Editing an antibody against an archaeal Emp24/gp25L/p24 family protein

Target, an Emp24/gp25L/p24 family protein from Archaea: MIKIRYDAESVEDFIRFRIYISGRSGPQDAKVSAVLNLRSGKEYVFMPDVTYPDINTAYPEKSINYLTHIGKGEYQFFFCPGDERPVKLRVLASVDDVVTDISFRLNQ

Starting antibody Fv, numbered sequentially along each chain: VH: EVQLVESGGGLVQPGGSLRLSCAASGFKSLGLWMHWVRQATGKGLEWVSGIEIQGKTGYPDSVKGRFTISRENAKNSLYLQMNSLRAGDTAVYYCARITPSSKSRNQIREVWGQGTTVTVSS VL: DIQMTQSPSTLSASVGDRVTITCRASQSISNYLAWYQQKPGKAPKLLIYKASTLQSGVPSRFSGSGSGTEFTLTISSLQPDDFATYYCKQYYGLVTFGQGTKVEIK

Here is the predicted structure of the unmutated complex.
């Protein structure tokens, strides 16, 4: 019922991920979270930021590691890979308490 | 050759407005954080605003409500709109770009401009 | 707002001296503390971030220590290029600079 797509674009020193969620009638809002896995087994979790309503400049704690709603059915986050690029993206999307859980293998 | 260039400084009367610009060249994007920092002659550094890549902003109490930071990522440009200016806003205004290094996630790159001078005087 | 207090305000020293500058925060900032060097007519230059991490290209005679509320910048053997004003910066969330420490020739 829900279709999940993603796009990943390298922008200088970081990767911009966009997540697109659609239902039968087109773009569909959901409660969304994402997980990136590195080849080493390291995990990075991206959820809506409810802890820092204002800017957080505490670097390098990855204060930009939060998910943003940028349009209907459209979500965004950024990741700074350094020397180790992610190999898997997992997206969890919840609509009316029904959870869709999809994993994507990422190209390197 | 990577560079930040501020512009838009000048002389303005109290109560007036001024818009500063910061143009980034040699970069493909503005950094994860962009800041405005000011320094009055013979005084220390004072942070006046910041904006991060997803649009969150911050201000100290001294300028909150009067200053507005914005960024145009497509134009690689940072702005500071300054309203209701006071004599105490007289300073050199620097922009600064902070982003992590692509080579190591614990390294940062930090670049400052040369500054633009704002003078608030009758 | 988090206040940052540097000491001393001015320090006279000779080439070769060990120099210590202290910065105190009004509340815990964990280790989100940076040190900057500024010379007259120039923009500040980042020396140290995360309290103790040396920025690329900064000489190893510079070091930082501390966490919580008290932080120290040390120059192990002062060089002619090191006469400047030094600022600490907290970046726990928003940003506050200390008032600066001017290091002068004795």
């Amino acid at each position: 019922m829900i279709k999940i797509r993603y796009d990943a674009e390298s922008v200088e020193d970081f990767i911009r991920f966009r997540i697109y969620i659609s239902g039968r009638s087109g773009p569909q809002d959901a409660k969304v979270s994402a997980v990136l896995n590195l080849r080493s087994g390291k995990e990075y979790v991206f959820m809506p930021d409810v802890t820092y309503p204002d800017i957080n400049t505490a670097y390098p704690e990855k204060s930009i590691n939060y998910l943003t709603h940028i349009g209907k059915g459209e979500y965004q986050f950024f990741f700074c890979p350094g020397d180790e690029r992610p190999v898997k993206l997992r997206v969890l999307a919840s609509v009316d308490d029904v959870v869709t859980d999809i994993s994507f293998r990422l190209n390197q | 050759e990577v560079q930040l260039v501020e512009s838009g400084g000048g002389l303005v009367q109290p109560g007036g407005s001024l818009r500063l610009s910061c143009a980034a060249s040699g970069f493909k994007s503005l950094g994860l954080w962009m800041h405005w920092v000011r320094q009055a002659t013979g005084k220390g550094l004072e942070w006046v605003s910041g904006i991060e890549i997803q649009g969150k902003t911050g201000y100290p109490d001294s300028v909150k409500g009067r200053f507005t930071i914005s960024r145009e990522n497509a134009k690689n440009s940072l702005y500071l709109q300054m309203n209701s200016l006071r004599a105490g806003d007289t300073a050199v205004y620097y922009c600064a770009r902070i982003t992590p290094s692509s080579k190591s996630r614990n390294q940062i790159r930090e670049v400052w401009g040369q500054g633009t001078t704002v003078t608030v005087s009758s | 707002d988090i206040q940052m207090t540097q000491s001393p305000s001015t320090l006279s020293a000779s080439v070769g001296d060990r120099v210590t500058i202290t910065c105190r925060a009004s509340q815990s900032i964990s280790n989100y503390l940076a040190w900057y060097q500024q010379k007259p007519g120039k923009a500040p230059k980042l020396l140290i971030y995360k309290a103790s991490t040396l920025q690329s290209g900064v000489p190893s005679r510079f070091s930082g220590s501390g966490s919580g509320t008290e932080f120290t910048l040390t120059i192990s053997s002062l060089q002619p290029d090191d006469f400047a004003t030094y600022y600490c910066k907290q970046y726990y969330g928003l940003v506050t600079f200390g008032q600066g420490t001017k290091v002068e020739i004795k």

Every structure and every effect on binding described here comes from computation, not from experiment.

What does heavy Q54I do to the starting design?

Result: It is predicted to impair binding severely. In CDR-H2, heavy Gln54 hydrogen-bonds to target Thr68 and the backbone of Tyr66, while lying against Tyr66 and Phe78. Isoleucine has no polar group to make those bonds, a likely reason for the loss. The variant cannot be placed reliably on the target, so its contacts are unknown.

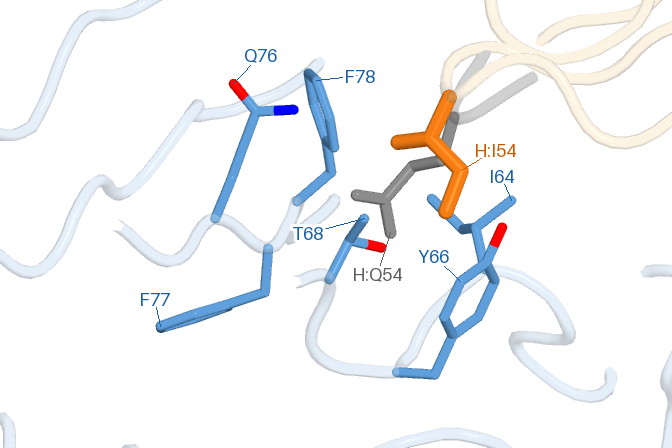
Heavy Q54I, laid onto the earlier pose near target Tyr66, Thr68 and Phe78, with the old side chain gray, the new one orange and target residues blue. Throughout, dashed lines are the polar contacts of just the one model drawn; the description keeps to bonds found in a majority of the models.

How does heavy K56N fare?

Result: A large drop in binding is predicted. Heavy Lys56, also in CDR-H2, forms a salt bridge with target Asp49, hydrogen-bonds to the backbone of Tyr52 and rests against Asp54, Ile55 and Tyr66. Asparagine probably lacks both the reach and the charge for this acidic loop, though no trustworthy model of the complex emerges.

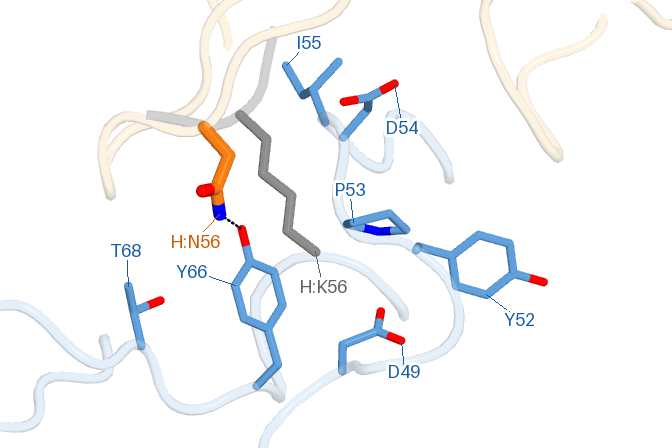
Heavy K56N near target Asp49, Tyr52, Asp54 and Ile55.

What happens with heavy E52Y/P100A?

Result: The pair is predicted to impair binding greatly. Heavy Glu52 in CDR-H2 lies against target Ile55 and hydrogen-bonds to Tyr66; the bulkier tyrosine meets Ile64 instead. In CDR-H3, heavy Pro100 sits against target Tyr59 and Cys80, whereas alanine only grazes its surroundings. The antibody moves, and heavy Lys56 loses its salt bridge. Either edit could be responsible.

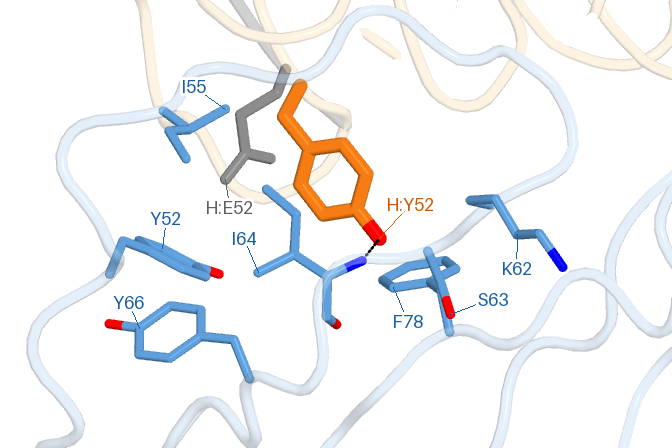
Heavy E52Y near target Ile55, Ile64 and Tyr66.

What is the effect of heavy E52V/R109Y?

Result: Predicted binding is much weaker. Valine at heavy 52 cannot hydrogen-bond to target Tyr66 and hardly reaches it. In CDR-H3, heavy Arg109 gives up its salt bridge with target Asp13, and the tyrosine finds no lasting partner. The antibody settles differently, with heavy Trp33 leaving target Ile55 and Thr57. The lost polar pairings plausibly both contribute.

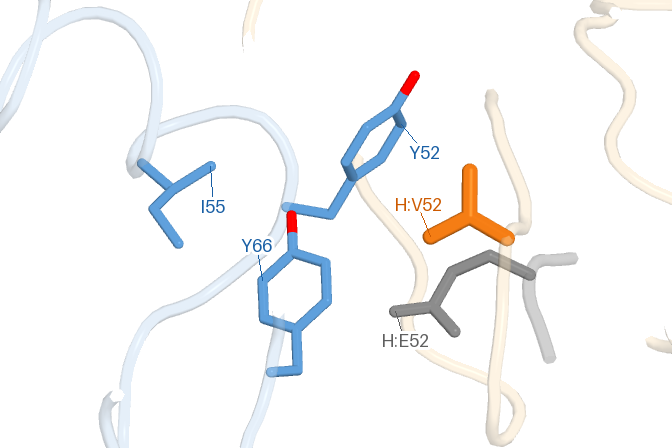
Heavy E52V near target Tyr52, Ile55 and Tyr66.

How does heavy K28F change things?

Result: It is predicted to impair binding. This CDR-H1 position keeps its backbone hydrogen bond and contact with target Glu12, and the ring adds contact with Val11. Elsewhere, heavy Glu52 stops lying against target Tyr66. A positive side chain may suit the acidic surroundings of target Glu12 better than a ring, although the lysine shows no salt bridge.

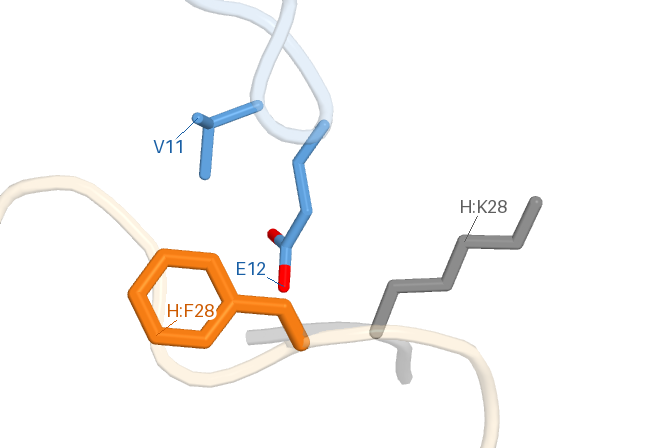
Heavy K28F beside target Val11 and Glu12.

What comes of heavy E52M/P100L?

Result: The edits are predicted to impair binding sharply, and the complex cannot be modelled with confidence. Methionine cannot reproduce the hydrogen bond from heavy Glu52 to target Tyr66. Leucine removes the backbone constraint of heavy Pro100 and may crowd target Tyr59 and Cys80. These are chemical inferences, and the two effects cannot be separated.

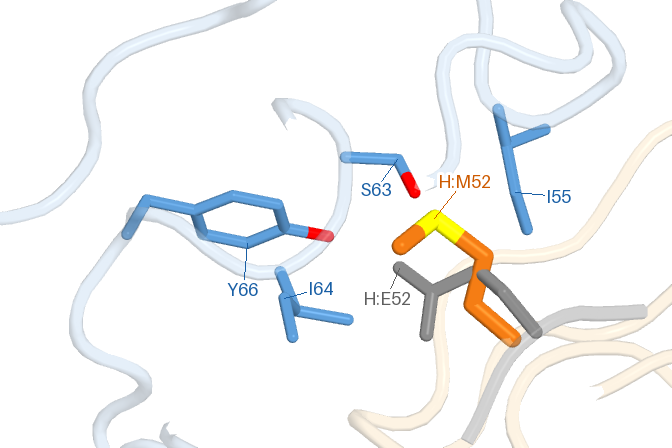
Heavy E52M near target Ile55, Ile64 and Tyr66.

What does heavy M34E/I98V do?

Result: A severe loss of binding is predicted. Neither original residue, in CDR-H1 and CDR-H3 respectively, holds the target. Heavy Glu34 stays out of contact, while heavy Val98 reaches target Tyr59. CDR-H1 rearranges its contacts: heavy Lys28 leaves target Glu12, and heavy Leu30 meets Val11 and Glu12. Position 34 usually points into the antibody core, so a charge there may disturb the loop's support.

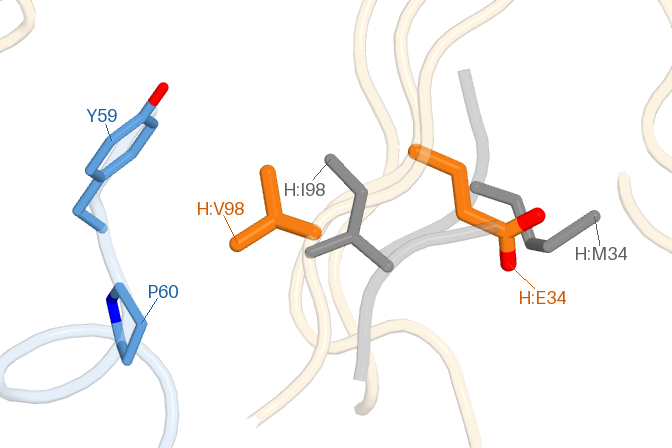
Heavy M34E/I98V with target Tyr59 and Pro60.

How does heavy Q54S/light L94F fare?

Result: This combination is predicted to impair binding greatly, with no dependable placement on the target. Serine is polar but probably too short to span target Tyr66 and Thr68 as heavy Gln54 does. Light Leu94 in CDR-L3 only brushes target Ile55 and Thr57, and what phenylalanine does there is unknown.

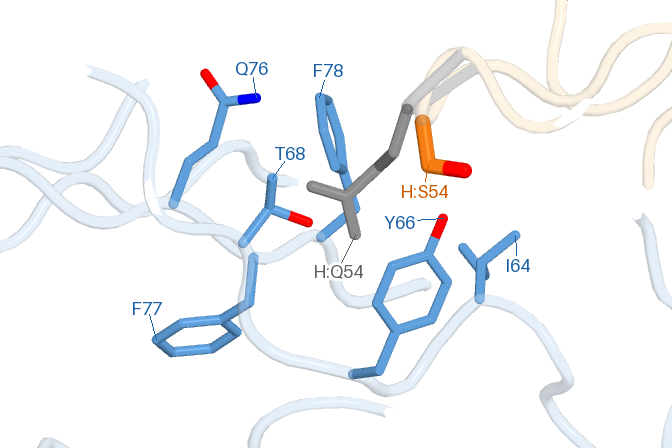
Heavy Q54S, laid onto the earlier pose near target Tyr66, Thr68 and Phe78.

What happens with heavy Q54A/R97K?

Result: Binding is predicted to fall steeply. Heavy Ala54 still touches target Tyr66 but loses the hydrogen bonds and the Phe78 contact. In CDR-H3, heavy Lys97 forms a salt bridge with target Glu12, which the arginine only skims. That gain does not rescue the variant. Alongside isoleucine and serine, this suggests that heavy 54 needs both length and a polar tip.

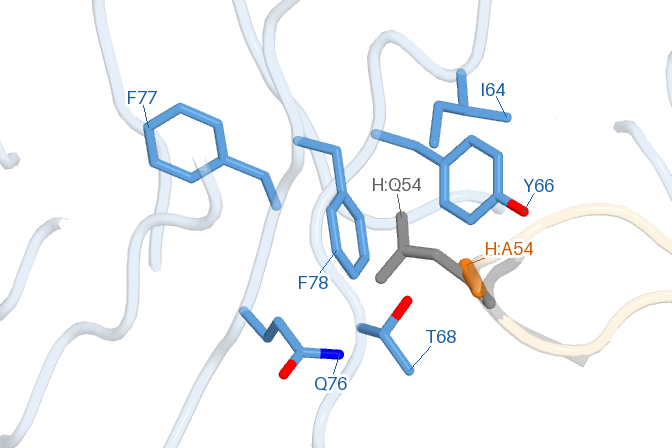
Heavy Q54A near target Tyr66, Thr68 and Phe78.

What is the effect of heavy S104T/light Y92D?

Result: The pair is predicted to improve binding and becomes the current lead. Light Tyr92 in CDR-L3 scarcely meets target Ala58, whereas aspartate forms a salt bridge with Lys62. Neighbouring light Gly93 gains a backbone hydrogen bond to target Asn56. Heavy 104 in CDR-H3 stays marginal, near target Gly82 and now Asp83. The new charge pair is the likelier explanation, though it is not tested alone.

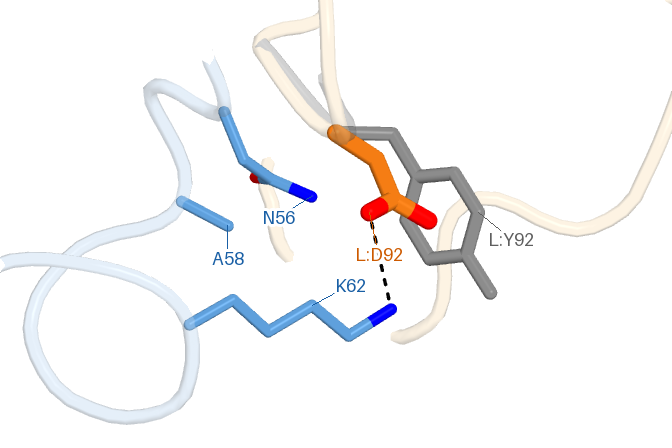
Light Y92D near target Asn56, Ala58 and Lys62.

What does heavy R105Y/light Y32I do to the current lead?

Result: It is predicted to impair binding. In CDR-L1, light Tyr32 lies against target Ala58 and Lys62 and hydrogen-bonds to Glu61; isoleucine keeps only Ala58. Heavy 105 in CDR-H3 has no persistent contact in either model. Losing the tyrosine's ring and hydroxyl seems the more direct cause, and a new hydrogen bond from heavy Ser102 to target Asp13 does not compensate.

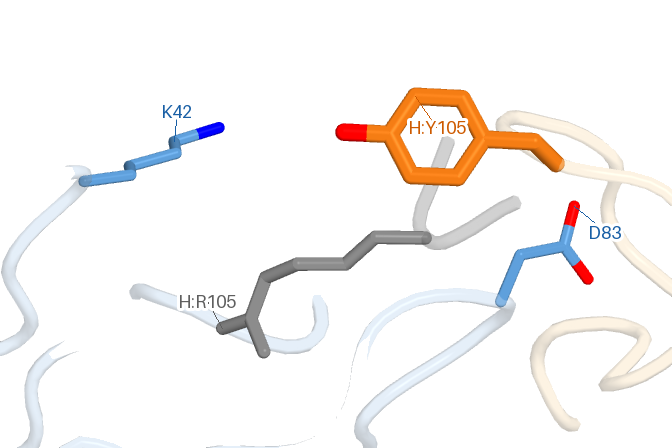
Heavy R105Y with target Lys42 and Asp83, the earlier binder laid onto the new pose.

What comes of heavy W33I/T104S?

Result: These edits are predicted to improve binding, and the current lead now carries heavy Ile33 and light Asp92, with serine restored at heavy 104. Heavy Trp33 in CDR-H1 touches target Ile55, Thr57, Tyr59 and Ser63, while isoleucine touches only Thr57. Heavy 104 remains peripheral, and heavy Arg105 gains contact with target Cys80. The contacts do not readily explain the gain; a smaller side chain may let the target loop settle more comfortably.

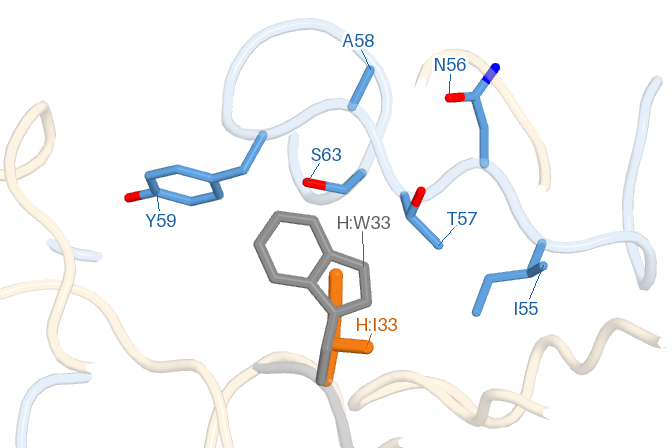
Heavy W33I near target Ile55, Thr57, Tyr59 and Ser63.

How does heavy N106Y fare?

Result: It is predicted to improve binding and joins the current lead. Heavy Asn106 in CDR-H3 hardly reaches target Pro60, but tyrosine rests against it. Aromatic rings pair well with proline, which probably helps here. Heavy Ile53 also gains contact with target Ile64, and heavy Ser102 makes a backbone hydrogen bond with Asp83, although heavy Pro100 leaves Tyr59 and heavy Arg105 loses its packing against Cys80.

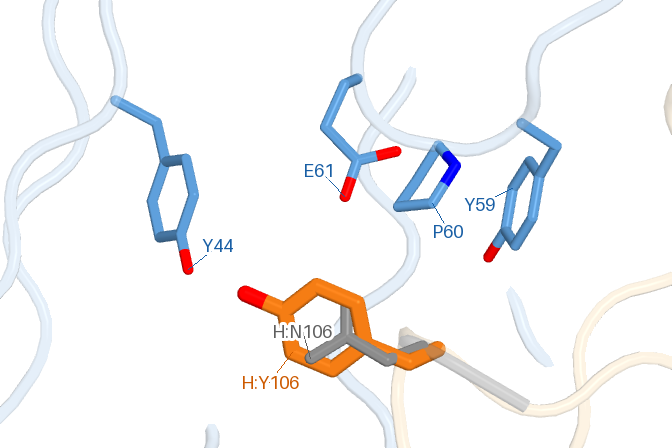
Heavy N106Y near target Tyr59, Pro60 and Glu61.

What happens with heavy P100K/light G93T?

Result: The variant is predicted to impair binding severely. Heavy Lys100 keeps the proline's contacts with target Asp13 and Cys80 and hydrogen-bonds to the Asp13 backbone, but loses Phe14. Light Gly93 in CDR-L3 uses its backbone to bond with target Asn56 and Thr57; threonine loses those bonds. Proline and glycine have unusual backbone preferences, so either replacement may distort its loop.

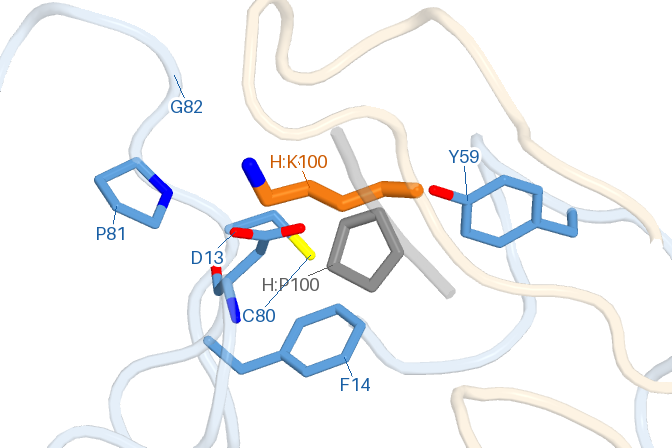
Heavy P100K near target Asp13, Phe14 and Cys80.

What is the effect of heavy E52W/light Y91S?

Result: Much weaker binding is predicted. Heavy Trp52 meets target Asn56, abandoning the glutamate's place against Ile55, Ile64 and Tyr66. In CDR-L3, light Ser91 touches target Tyr59 but loses the tyrosine's packing and backbone hydrogen bonds with Thr57 and Ala58. The antibody shifts position. Every replacement of heavy Glu52 so far accompanies a large predicted loss, but always with another edit present.

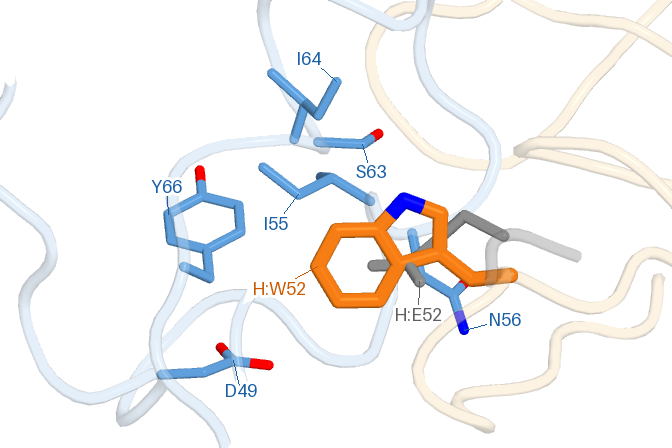
Heavy E52W near target Ile55, Asn56, Ile64 and Tyr66.

What does heavy T57N/light Y32I do?

Result: It is predicted to impair binding greatly. Heavy 57 in CDR-H2 keeps its backbone hydrogen bond with target Ile55. Light Ile32 again retains only target Ala58, giving up Glu61 and Lys62, and heavy Ile53 loses Phe14. The repeated decline with light Y32I suggests that the tyrosine matters, though neither variant isolates it.

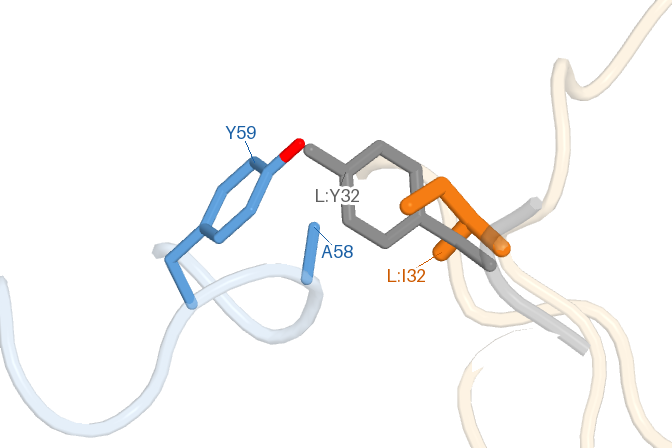
Light Y32I near target Ala58 and Tyr59, the earlier binder laid onto the new pose.

How does heavy F27E/light Y91F change things?

Result: Predicted binding is essentially unchanged, and the edits are not kept. Light Phe91 preserves the packing and backbone hydrogen bonds with target Thr57 and Ala58. Compared with serine at this position, that suggests the ring matters more than the hydroxyl. Heavy Phe27 in CDR-H1 only grazes target Glu12, so little direct contact is lost when glutamate makes none.

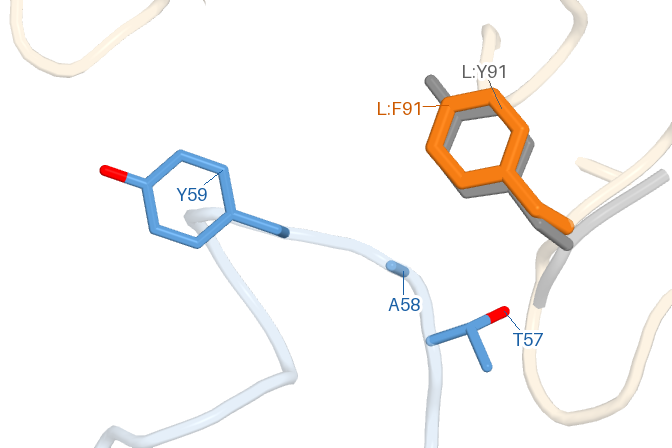
Light Y91F near target Thr57, Ala58 and Tyr59.

What comes of heavy I53V/R109A?

Result: The pair is predicted to impair binding sharply. Heavy Ile53 in CDR-H2 fits against target Phe14, Ile64 and Phe78, while the shorter valine reaches only Phe78. Alanine at heavy 109 removes the salt bridge with target Asp13. Poorer filling of the hydrophobic patch and the missing charge pair may both contribute.

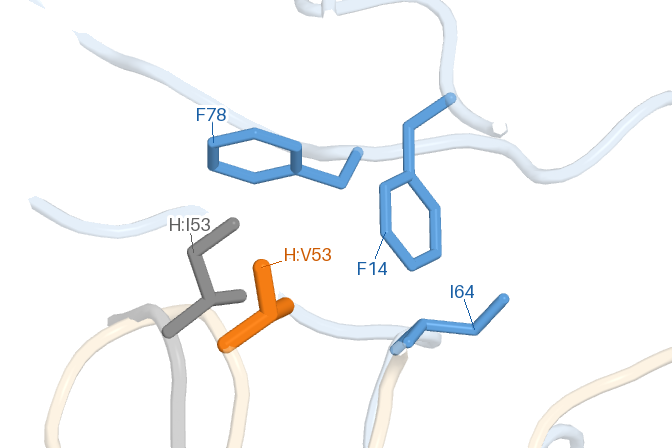
Heavy I53V near target Phe14, Ile64 and Phe78.

The best design overall carries heavy W33I/N106Y and light Y92D. It is predicted to bind far better than the start, with a confidently modelled interface.

Final sequence: VH: EVQLVESGGGLVQPGGSLRLSCAASGFKSLGLIMHWVRQATGKGLEWVSGIEIQGKTGYPDSVKGRFTISRENAKNSLYLQMNSLRAGDTAVYYCARITPSSKSRYQIREVWGQGTTVTVSS VL: DIQMTQSPSTLSASVGDRVTITCRASQSISNYLAWYQQKPGKAPKLLIYKASTLQSGVPSRFSGSGSGTEFTLTISSLQPDDFATYYCKQYDGLVTFGQGTKVEIK

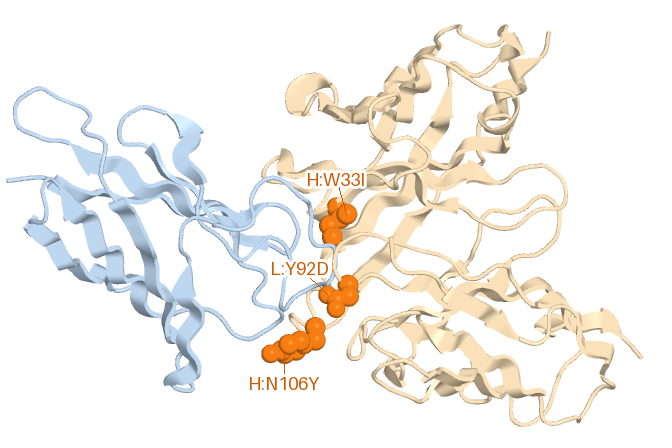
The whole final complex, with the target pale blue, the binder pale orange and side chains that differ from the start as orange spheres.

For this target, the predictions favor a closely fitted CDR-H2. The clearest evidence is for heavy Gln54, a long polar side chain bonding to target Tyr66 and Thr68, and heavy Lys56, a long positive one reaching Asp49. Paired edits also support heavy Glu52 as a hydrogen-bond partner for target Tyr66, and heavy Ile53 as hydrophobic filling against Phe14, Ile64 and Phe78.

Along the target loop from Asn56 to Lys62, the predictions favor aromatic rings at heavy 106 against Pro60, at light 91 against Thr57 and Ala58, and at light 32, where tyrosine also bonds to Glu61. They also favor an acid at light 92 facing target Lys62, glycine at light 93 for backbone bonding, and isoleucine over tryptophan at heavy 33, though these rest on paired edits. Near target Glu12 and Asp13, they favor keeping heavy Lys28, Arg109 and the compact Pro100.

The predictions argue against trading hydrogen-bonding or charged anchors for hydrophobic bulk, shortening side chains that just reach their partners, and placing a charge at the probably buried heavy 34. An added contact is not enough when the fit around it suffers.